# Reading an antibody interface with a mycobacterial DUF732 protein

How do you grip a surface that mixes greasy side chains with exposed charges? On this DUF732 domain-containing protein from Mycobacteriaceae, methionines and aromatic residues lie beside aspartates, an arginine and loop backbone. A binder has to cover the hydrophobic parts while compensating any polar group it strips of water.

Target sequence: MSTVTVTSSSPSATDAATAAPTSTTRPGDITDQDRVFLAQLQSSSQWSFFSTVERGSLFDSAHMACNRFDTVGKVGTLQWMLDAGFNIDQATPFLVAAAMAYCPNNLSGVQ

Starting antibody Fv: VH: EVQLVESGGDLVKPGGSLKLSCAASGFTFSNYLMSWVRQTPDKRLEWVATIGRLGTSTYYPDTVKGRFTISRDNAKNTLYLQMSSLKSEDTAMYYCTRDERLEPLFFTEILYWGQGTSVTVSS VL: NIMMTQSPSSLAVSAGEKVTMNCKSSQSLLYGSYGNDPLAWYQQKPGQSPKLLIYWASTRASGVPDRFTGSGSGTDFTLTISSVQTEDLAVYYCHQRDEDFRSTFGGGTKLEIK

Predicted starting complex, target first:
Amino acid sequence: MSTVTVTSSSPSATDAATAAPTSTTRPGDITDQDRVFLAQLQSSSQWSFFSTVERGSLFDSAHMACNRFDTVGKVGTLQWMLDAGFNIDQATPFLVAAAMAYCPNNLSGVQ
Amino acid sequence: EVQLVESGGDLVKPGGSLKLSCAASGFTFSNYLMSWVRQTPDKRLEWVATIGRLGTSTYYPDTVKGRFTISRDNAKNTLYLQMSSLKSEDTAMYYCTRDERLEPLFFTEILYWGQGTSVTVSS
Amino acid sequence: NIMMTQSPSSLAVSAGEKVTMNCKSSQSLLYGSYGNDPLAWYQQKPGQSPKLLIYWASTRASGVPDRFTGSGSGTDFTLTISSVQTEDLAVYYCHQRDEDFRSTFGGGTKLEIK
Repeated sequence: MSTVTVTSSSPSATDAATAAPTSTTRPGDITDQDRVFLAQLQSSSQWSFFSTVERGSLFDSAHMACNRFDTVGKVGTLQWMLDAGFNIDQATPFLVAAAMAYCPNNLSGVQ
Repeated sequence: EVQLVESGGDLVKPGGSLKLSCAASGFTFSNYLMSWVRQTPDKRLEWVATIGRLGTSTYYPDTVKGRFTISRDNAKNTLYLQMSSLKSEDTAMYYCTRDERLEPLFFTEILYWGQGTSVTVSS
Repeated sequence: NIMMTQSPSSLAVSAGEKVTMNCKSSQSLLYGSYGNDPLAWYQQKPGQSPKLLIYWASTRASGVPDRFTGSGSGTDFTLTISSVQTEDLAVYYCHQRDEDFRSTFGGGTKLEIK
């Protein structure tokens, strides 16, 4: 059973720039944390790979990575991504971006 | 073309051991997570084991954990299943599978199945 | 551990008829906020290995005819064949796989063509 709930988002490629300063996040709205995640991931050499993934899936996957950091640590989380088919050049910037945005206490575990 | 060819199925007695092999061709073997799935005589499908690309991570259901060991040799493009302490309920057709990430999610599904190798555990 | 229950266990129909079969999970499969259910359907024809038919509950795998439709979310999923063909004689399995690569198959629904 999934216990992770994330704010629903229906992003387009341009939605990262349309942050609204509201106190309530609705389904489909990009959060401040989501913007941090995208900005960090977009700055990486691997953005061309990740830009083909639907944005809601990127956000959900980043939260999943953070939950895994909490349960299996940095080595286990990296291994999980490699097992799923990512190479290390893809996995590393994704995990750094996810940690910076959603679980910054784990940043020292991502290389 | 992707091909997965299992071998090593046999008739064995309870408590015995058997090692299955799966020869892979038509793709870069070391890029894929691989699994074993079995089909029992009543036609139920059961996941048996999964191994990561590098062979360092393995995953098992409780029903076979401690008795079965999945392994791979990426230089030989071969997947293995070492079975020990075999029981009558391990009787099944054993399929080698290539699991792959189906964009855009982390979840994987089984796109390619081998033809299977038959294991019978009986007195 | 997630259990998958399929119904009916078997059915027989004439070619051209519409068929619906069901799959129920013991826990919600809904992942994240975007409605992605990691639920698949497999087709196994007599004497053959299983073949992926539907993934993410409703997405057809490559080469699968559009008469096959997956639907549902959460715990309740449906495979529909809009106009059954004689080559659709098979056992159909639903399947879930979680992010730890653990998976469970349903017990199967056997489809026969009269």

All the structures and effects described here are computed, with predicted complexes judged at their interface and nothing measured. Antibody residues are marked HC (heavy chain) or LC (light chain) and numbered sequentially along each chain; unmarked residues belong to the target. Each step is compared with the parent sequence, meaning the best design up to that point.

## Step 1: HC G52A and LC F101L

HC G52A with LC F101L is predicted to diminish binding sharply. In the parent, HC Gly52 in CDR-H2 only grazes Asp83, while LC Phe101 in CDR-L3 rests against Trp80, Asp83 and Ala84. The variant has no reliable docked position. Leucine lacks the broad, flat face that suits a tryptophan neighbour, which may matter, but the two mutations cannot be separated. Neither is kept.

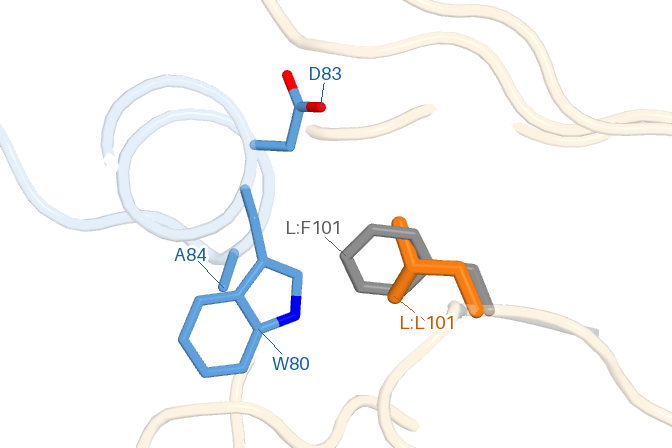
LC F101L beside Trp80, Asp83 and Ala84, with the old side chain gray, the new one orange and target residues blue. Throughout, dashed lines are the polar contacts of just the one model drawn; the text follows the consensus of the predictions, so the two can differ.

## Step 2: HC R101P and LC Y31R

With HC R101P and LC Y31R, the modelled interface deteriorates. HC Arg101 in CDR-H3 normally leans on Phe86, and LC Tyr31 in CDR-L1 covers Asp60 and Met64 while hydrogen bonding to the Asp60 backbone. The new contacts are too uncertain to read. Proline shortens the reach of one loop and arginine removes a ring from the other, so either could be responsible.

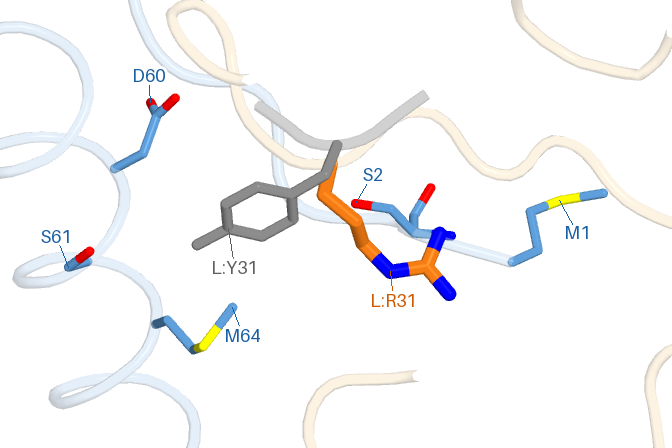
LC Y31R near Asp60, Ser61 and Met64.

## Step 3: HC S57Q/Y59H

HC S57Q/Y59H is predicted to diminish binding. Both original CDR-H2 hydroxyls hydrogen bond to Asp83. Glutamine and histidine can also donate to a carboxylate, but one is longer and the other shorter than the residue it replaces. No dependable complex emerges, so misplaced donors are only a plausible explanation.

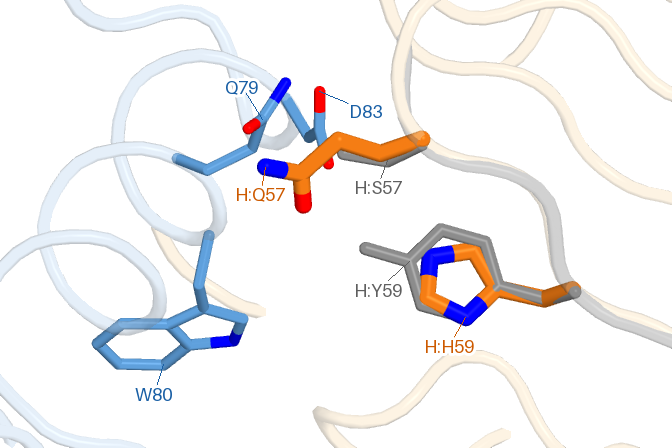
HC S57Q/Y59H with Gln79, Trp80 and Asp83.

## Step 4: HC F106V and LC F101I

The modelled interface deteriorates badly with HC F106V and LC F101I. HC Phe106 in CDR-H3 sits among Ser61, Met64, Trp80, Met81, Phe86 and Phe94, a largely hydrophobic pocket, and LC Phe101 also touches Trp80. The variant's placement is unresolved. Both replacements are still greasy, but these smaller, branched side chains probably cannot fill the space the rings occupy.

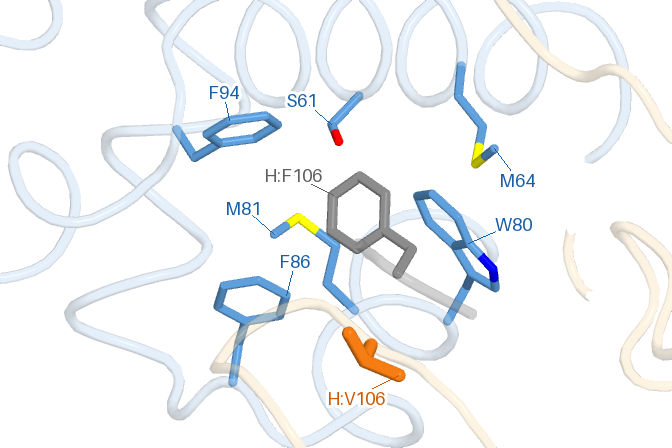
HC F106V among Met64, Trp80, Met81, Phe86 and Phe94.

## Step 5: LC G35S

LC G35S is predicted to boost binding. The glycine in CDR-L1 has no consistent contact, whereas the serine hydrogen bonds to Asp60 through both its backbone and its side chain. A small hydroxyl suits an exposed carboxylate, supplying a donor with little added bulk.

Nearby, LC Tyr34 gains a bond to the Asp29 backbone. LC Tyr31 loses its bond to the Asp60 backbone and HC Pro104 eases away from Ser57, but the trade is favorable overall. LC G35S enters the parent sequence.

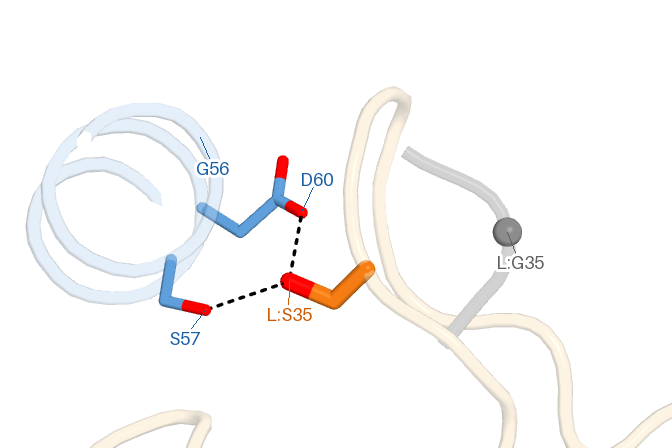
LC G35S next to Gly56, Ser57 and Asp60.

## Step 6: HC E103K and LC Y34F

Combining HC E103K with LC Y34F makes the modelled interface deteriorate. HC Glu103 in CDR-H3 lies against Val53 and Ser57 and bonds to the Glu54 backbone; the lysine finds no lasting contact here. LC Tyr34 in CDR-L1 packs against Gly28, Gly56, Phe59 and Asp60, with hydrogen bonds to Asp29, Asp34 and Asp60. Phenylalanine retains only the Asp60 packing.

The antibody also shifts, and HC Arg101, LC Tyr31 and LC Ser35 each give up an interaction. The missing hydroxyl could explain part of this, although the lysine may contribute. The parent stays.

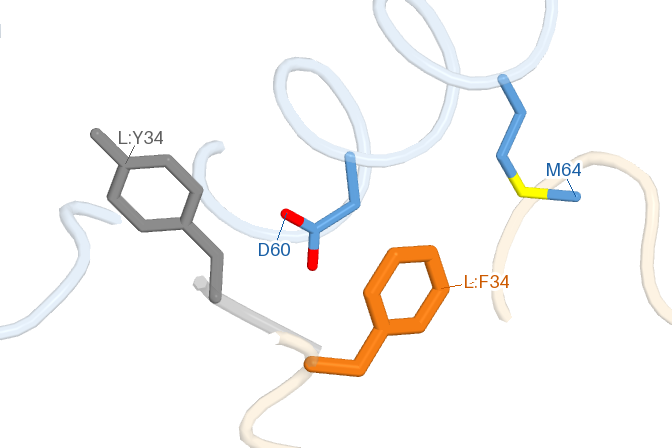
LC Y34F with Asp60 and Met64.

## Step 7: HC S57G/F106Y

HC S57G/F106Y is predicted to diminish binding greatly. Glycine removes the hydroxyl with which HC Ser57 bonds to Gln79 and Asp83, while tyrosine brings a hydroxyl to the hydrophobic pocket around HC Phe106. No trustworthy arrangement is found. Losing a polar partner and burying an unpaired polar group are both reasonable suspects.

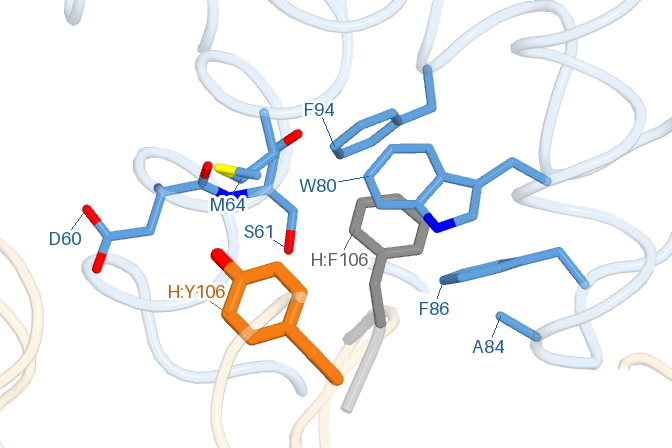
HC F106Y among Ser61, Met64, Trp80, Phe86 and Phe94.

## Step 8: HC R101I/E103D

HC R101I/E103D causes a steep deterioration of the modelled interface. In the current parent, HC Arg101 bonds to the backbone of Ala84 and Gly85 and touches Phe86. Isoleucine has no side-chain donor for that job. Aspartate keeps the charge of HC Glu103 but has less reach toward Val53 and Glu54. With the complex poorly defined, these explanations remain inferences.

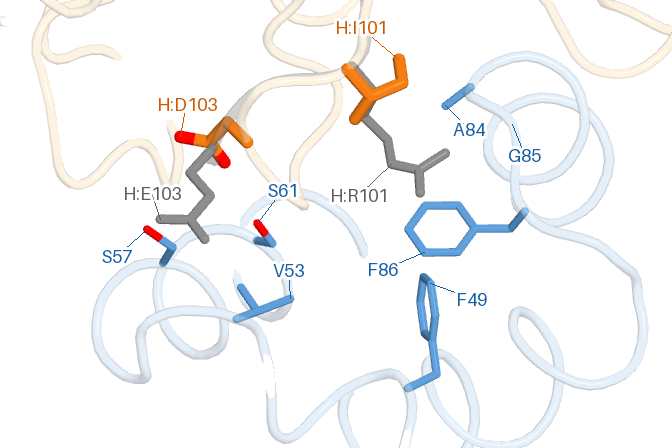
HC R101I/E103D near Val53, Ser57, Ala84, Gly85 and Phe86.

## Step 9: LC Y34F

On its own, LC Y34F is predicted to diminish binding severely. The only thing removed is the tyrosine hydroxyl, yet the antibody no longer docks convincingly. This suggests that the ring's packing on Gly56, Phe59 and Asp60 is insufficient without the polar bonds toward Asp29 and Asp34. The contacts do not explain why the same mutation fares less badly alongside HC E103K in step 6.

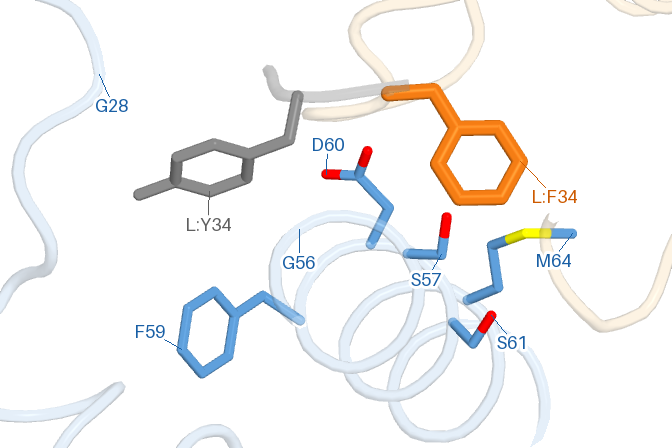
LC Y34F near Gly28, Gly56, Phe59 and Asp60.

## Step 10: LC Y34W/D100S

Under LC Y34W/D100S, the modelled interface deteriorates markedly. Tryptophan is bulkier than LC Tyr34 and holds its donor in a different place. Serine removes the charge that LC Asp100 in CDR-L3 uses for a salt bridge with Arg68. The resulting geometry is uncertain, and the cost of losing that bridge cannot be separated from the change of ring.

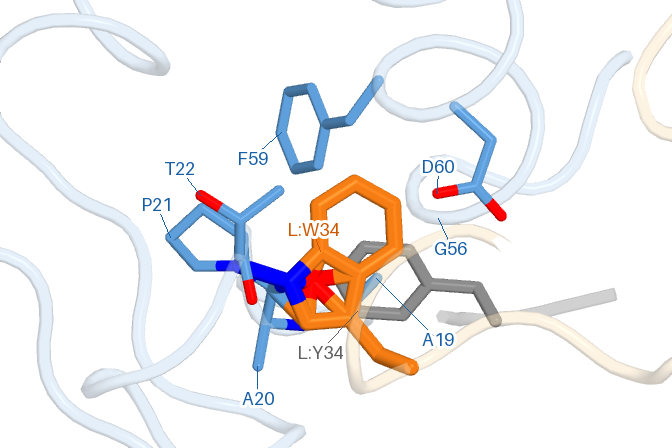
LC Y34W with Pro21, Gly56, Phe59 and Asp60.

## Step 11: HC F106Y and LC G32A

HC F106Y with LC G32A is predicted to diminish binding substantially. LC Gly32 in CDR-L1 merely brushes Asp60, though a methyl group could alter the loop's shape. Again there is no credible placement to inspect. Tyrosine at HC 106 has now fared poorly with two different partners, which casts suspicion on its hydroxyl without isolating it.

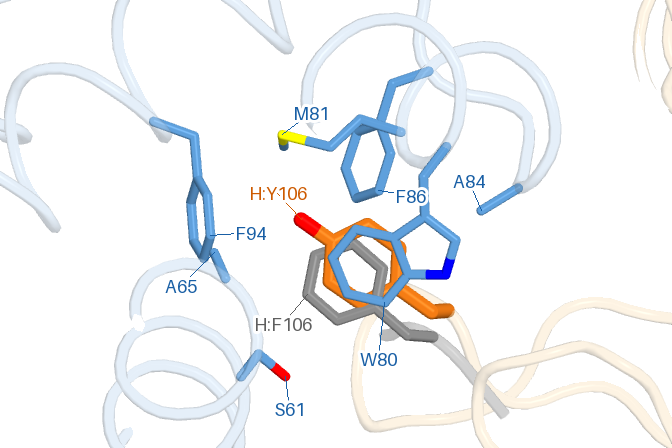
HC F106Y near Ser61, Trp80, Met81, Phe86 and Phe94.

## Step 12: HC L33I and LC Y34H

The modelled interface deteriorates with HC L33I and LC Y34H. In CDR-H1, the isoleucine keeps the leucine's contact with Asp83 and adds Ala84. The histidine retains packing on Gly56 and Phe59 and the backbone bond to Asp60, but loses the tyrosine's links to Gly28, Asp29 and Asp34, perhaps because it is too short.

As the antibody repositions, HC Arg53 gains a bond to the Leu82 backbone, while LC Phe101 leaves Trp80 and Ala84. The losses apparently outweigh the gains, and the parent is unchanged.

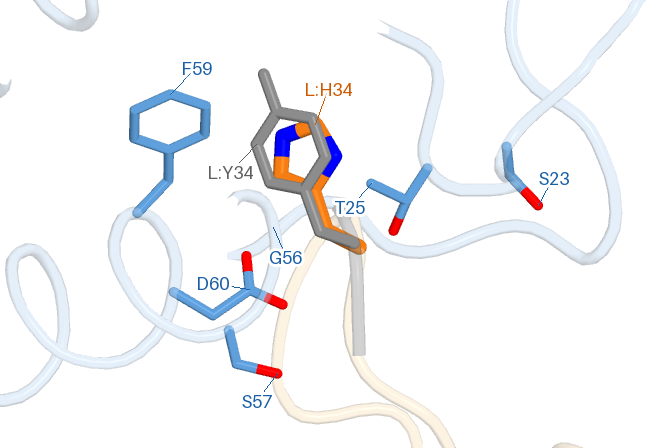
LC Y34H beside Gly56, Ser57, Phe59 and Asp60.

## Step 13: HC F106Q

HC F106Q is predicted to diminish binding drastically. A flexible polar amide replaces the ring nestled among Met64, Trp80, Met81, Phe86 and Phe94, and the complex becomes ill-defined. This single mutation ties the loss directly to HC 106. Together with the valine and tyrosine variants, it suggests that the pocket needs a side chain both large and nonpolar.

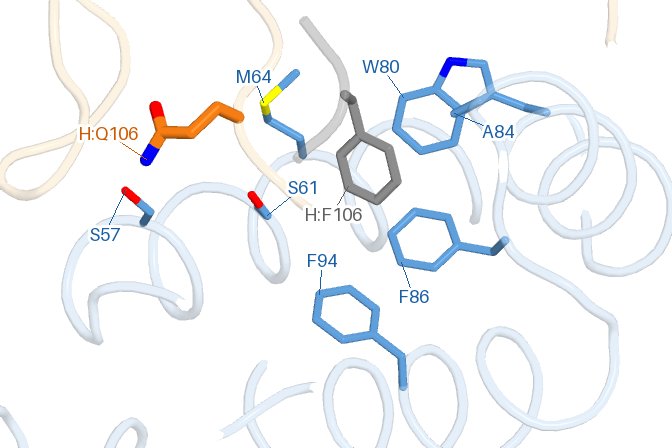
HC F106Q among Met64, Trp80, Phe86 and Phe94.

## Step 14: HC P104Q/L105M

With HC P104Q/L105M, the modelled interface improves. In CDR-H3, HC Pro104 hardly reaches Ser57 and Ser61, whereas glutamine hydrogen bonds to Ser57. Methionine preserves the leucine's packing against Phe50, Val53, Ser61, Phe86 and Phe94, and its backbone bond moves from Ser61 to Ser57.

The antibody resettles: HC Glu103 pairs backbone to backbone with Glu54, HC Phe106 reaches Ala84 and LC Tyr34 packs on Asp34, although HC Arg101 releases Gly85. A new polar contact beside a flexible hydrophobic side chain may let the loop seat better. Both mutations are carried forward, with neither credited alone.

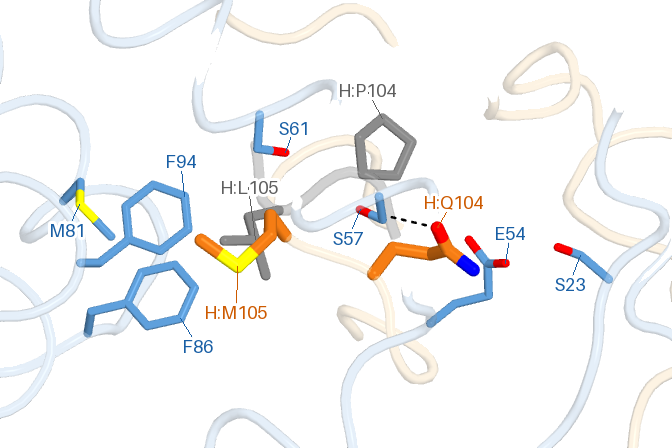
HC P104Q/L105M with Glu54, Ser57, Ser61, Phe86 and Phe94.

## Step 15: HC E103K and LC E99P

HC E103K together with LC E99P is predicted to boost binding. The direct contacts are unchanged: HC Lys103 keeps the backbone pairing with Glu54, and LC Pro99 in CDR-L3 keeps the glutamate's Met64 packing and backbone bond to Trp80. Elsewhere, HC Met105 gains Leu58 and LC Trp56 touches Glu54, while LC Tyr34 loses its Asp34 packing and LC Ser35 loses a bond to Arg26.

Removing negative charge near an acidic surface could help, as could stiffening CDR-L3. Unlike in step 6, HC 103 already binds through its backbone alone and LC Tyr34 is intact, which may be why lysine is tolerated. Both mutations join the parent sequence.

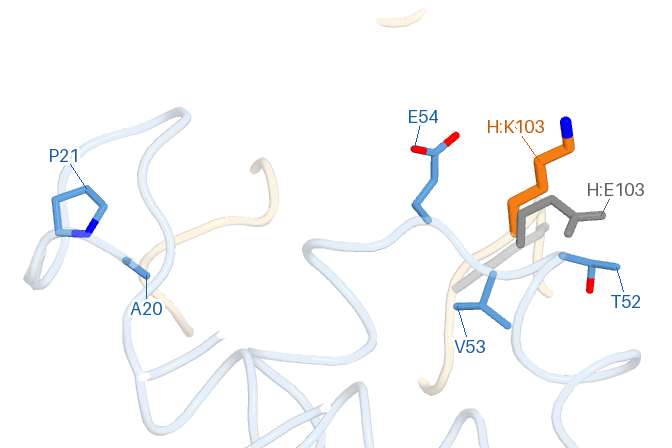
HC E103K near Thr52, Val53 and Glu54.

## Step 16: HC G52V/R101K

The modelled interface improves with HC G52V/R101K. Valine packs against Asp83, which the glycine only skims. Lysine keeps the arginine's bond to the Ala84 backbone but gives up Phe86. LC Tyr34 regains its Asp34 packing and LC Ser35 bonds to Glu54, while LC Trp56 loses contact there.

Valine plausibly fills spare room, so simple crowding at HC 52 is an unlikely explanation for step 1. Lysine retains a side-chain donor that proline and isoleucine lack. Their separate contributions are unknown, and both are kept.

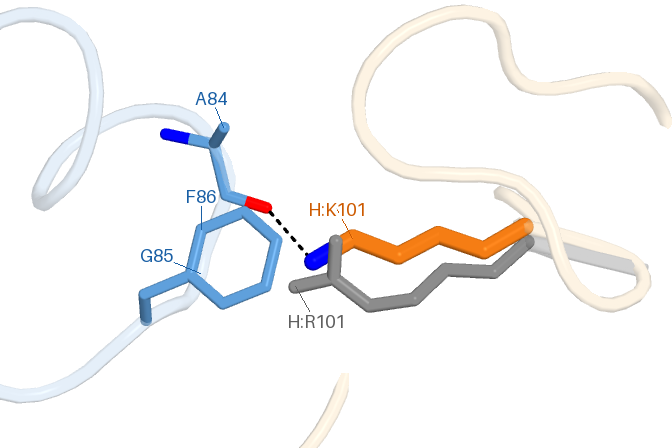
HC R101K beside Ala84, Gly85 and Phe86.

## The resulting design

The best design overall carries HC G52V/R101K/E103K/P104Q/L105M and LC G35S/E99P. It is predicted to bind far better than the starting antibody, with a confidently modelled interface.

Final sequence: VH: EVQLVESGGDLVKPGGSLKLSCAASGFTFSNYLMSWVRQTPDKRLEWVATIVRLGTSTYYPDTVKGRFTISRDNAKNTLYLQMSSLKSEDTAMYYCTRDEKLKQMFFTEILYWGQGTSVTVSS VL: NIMMTQSPSSLAVSAGEKVTMNCKSSQSLLYGSYSNDPLAWYQQKPGQSPKLLIYWASTRASGVPDRFTGSGSGTDFTLTISSVQTEDLAVYYCHQRDPDFRSTFGGGTKLEIK

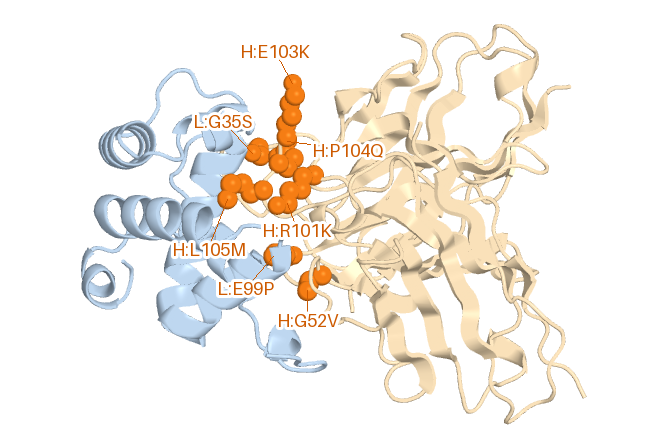
The whole final complex, with the target pale blue, the antibody pale orange and side chains that differ from the start shown as orange spheres.

## What this target wants

The predictions favor a hydrophobic centre, with phenylalanine at HC 106 against Trp80, Met81 and Phe86 and methionine at HC 105 reaching Val53, Leu58 and Phe94. Around it they favor well-placed hydroxyls: LC Tyr34 toward Asp34 and LC Ser35 toward Asp60. Single mutations directly support HC Phe106, LC Tyr34 and LC Ser35.

Paired mutations give more tentative support to keeping HC Ser57 and HC Tyr59 on Asp83, LC Phe101 on Trp80, and LC Asp100 opposite Arg68. They also favor a long donor at HC 101 for the Ala84 backbone, glutamine at HC 104 for Ser57, valine at HC 52, and lysine at HC 103 together with proline at LC 99.

The models argue against shrinking the aromatic anchors, putting polar groups at HC 106, or exchanging LC Tyr34 for another ring. The predicted gains come from preserving those anchors while adjusting their neighbours, especially positions that initially make little contact.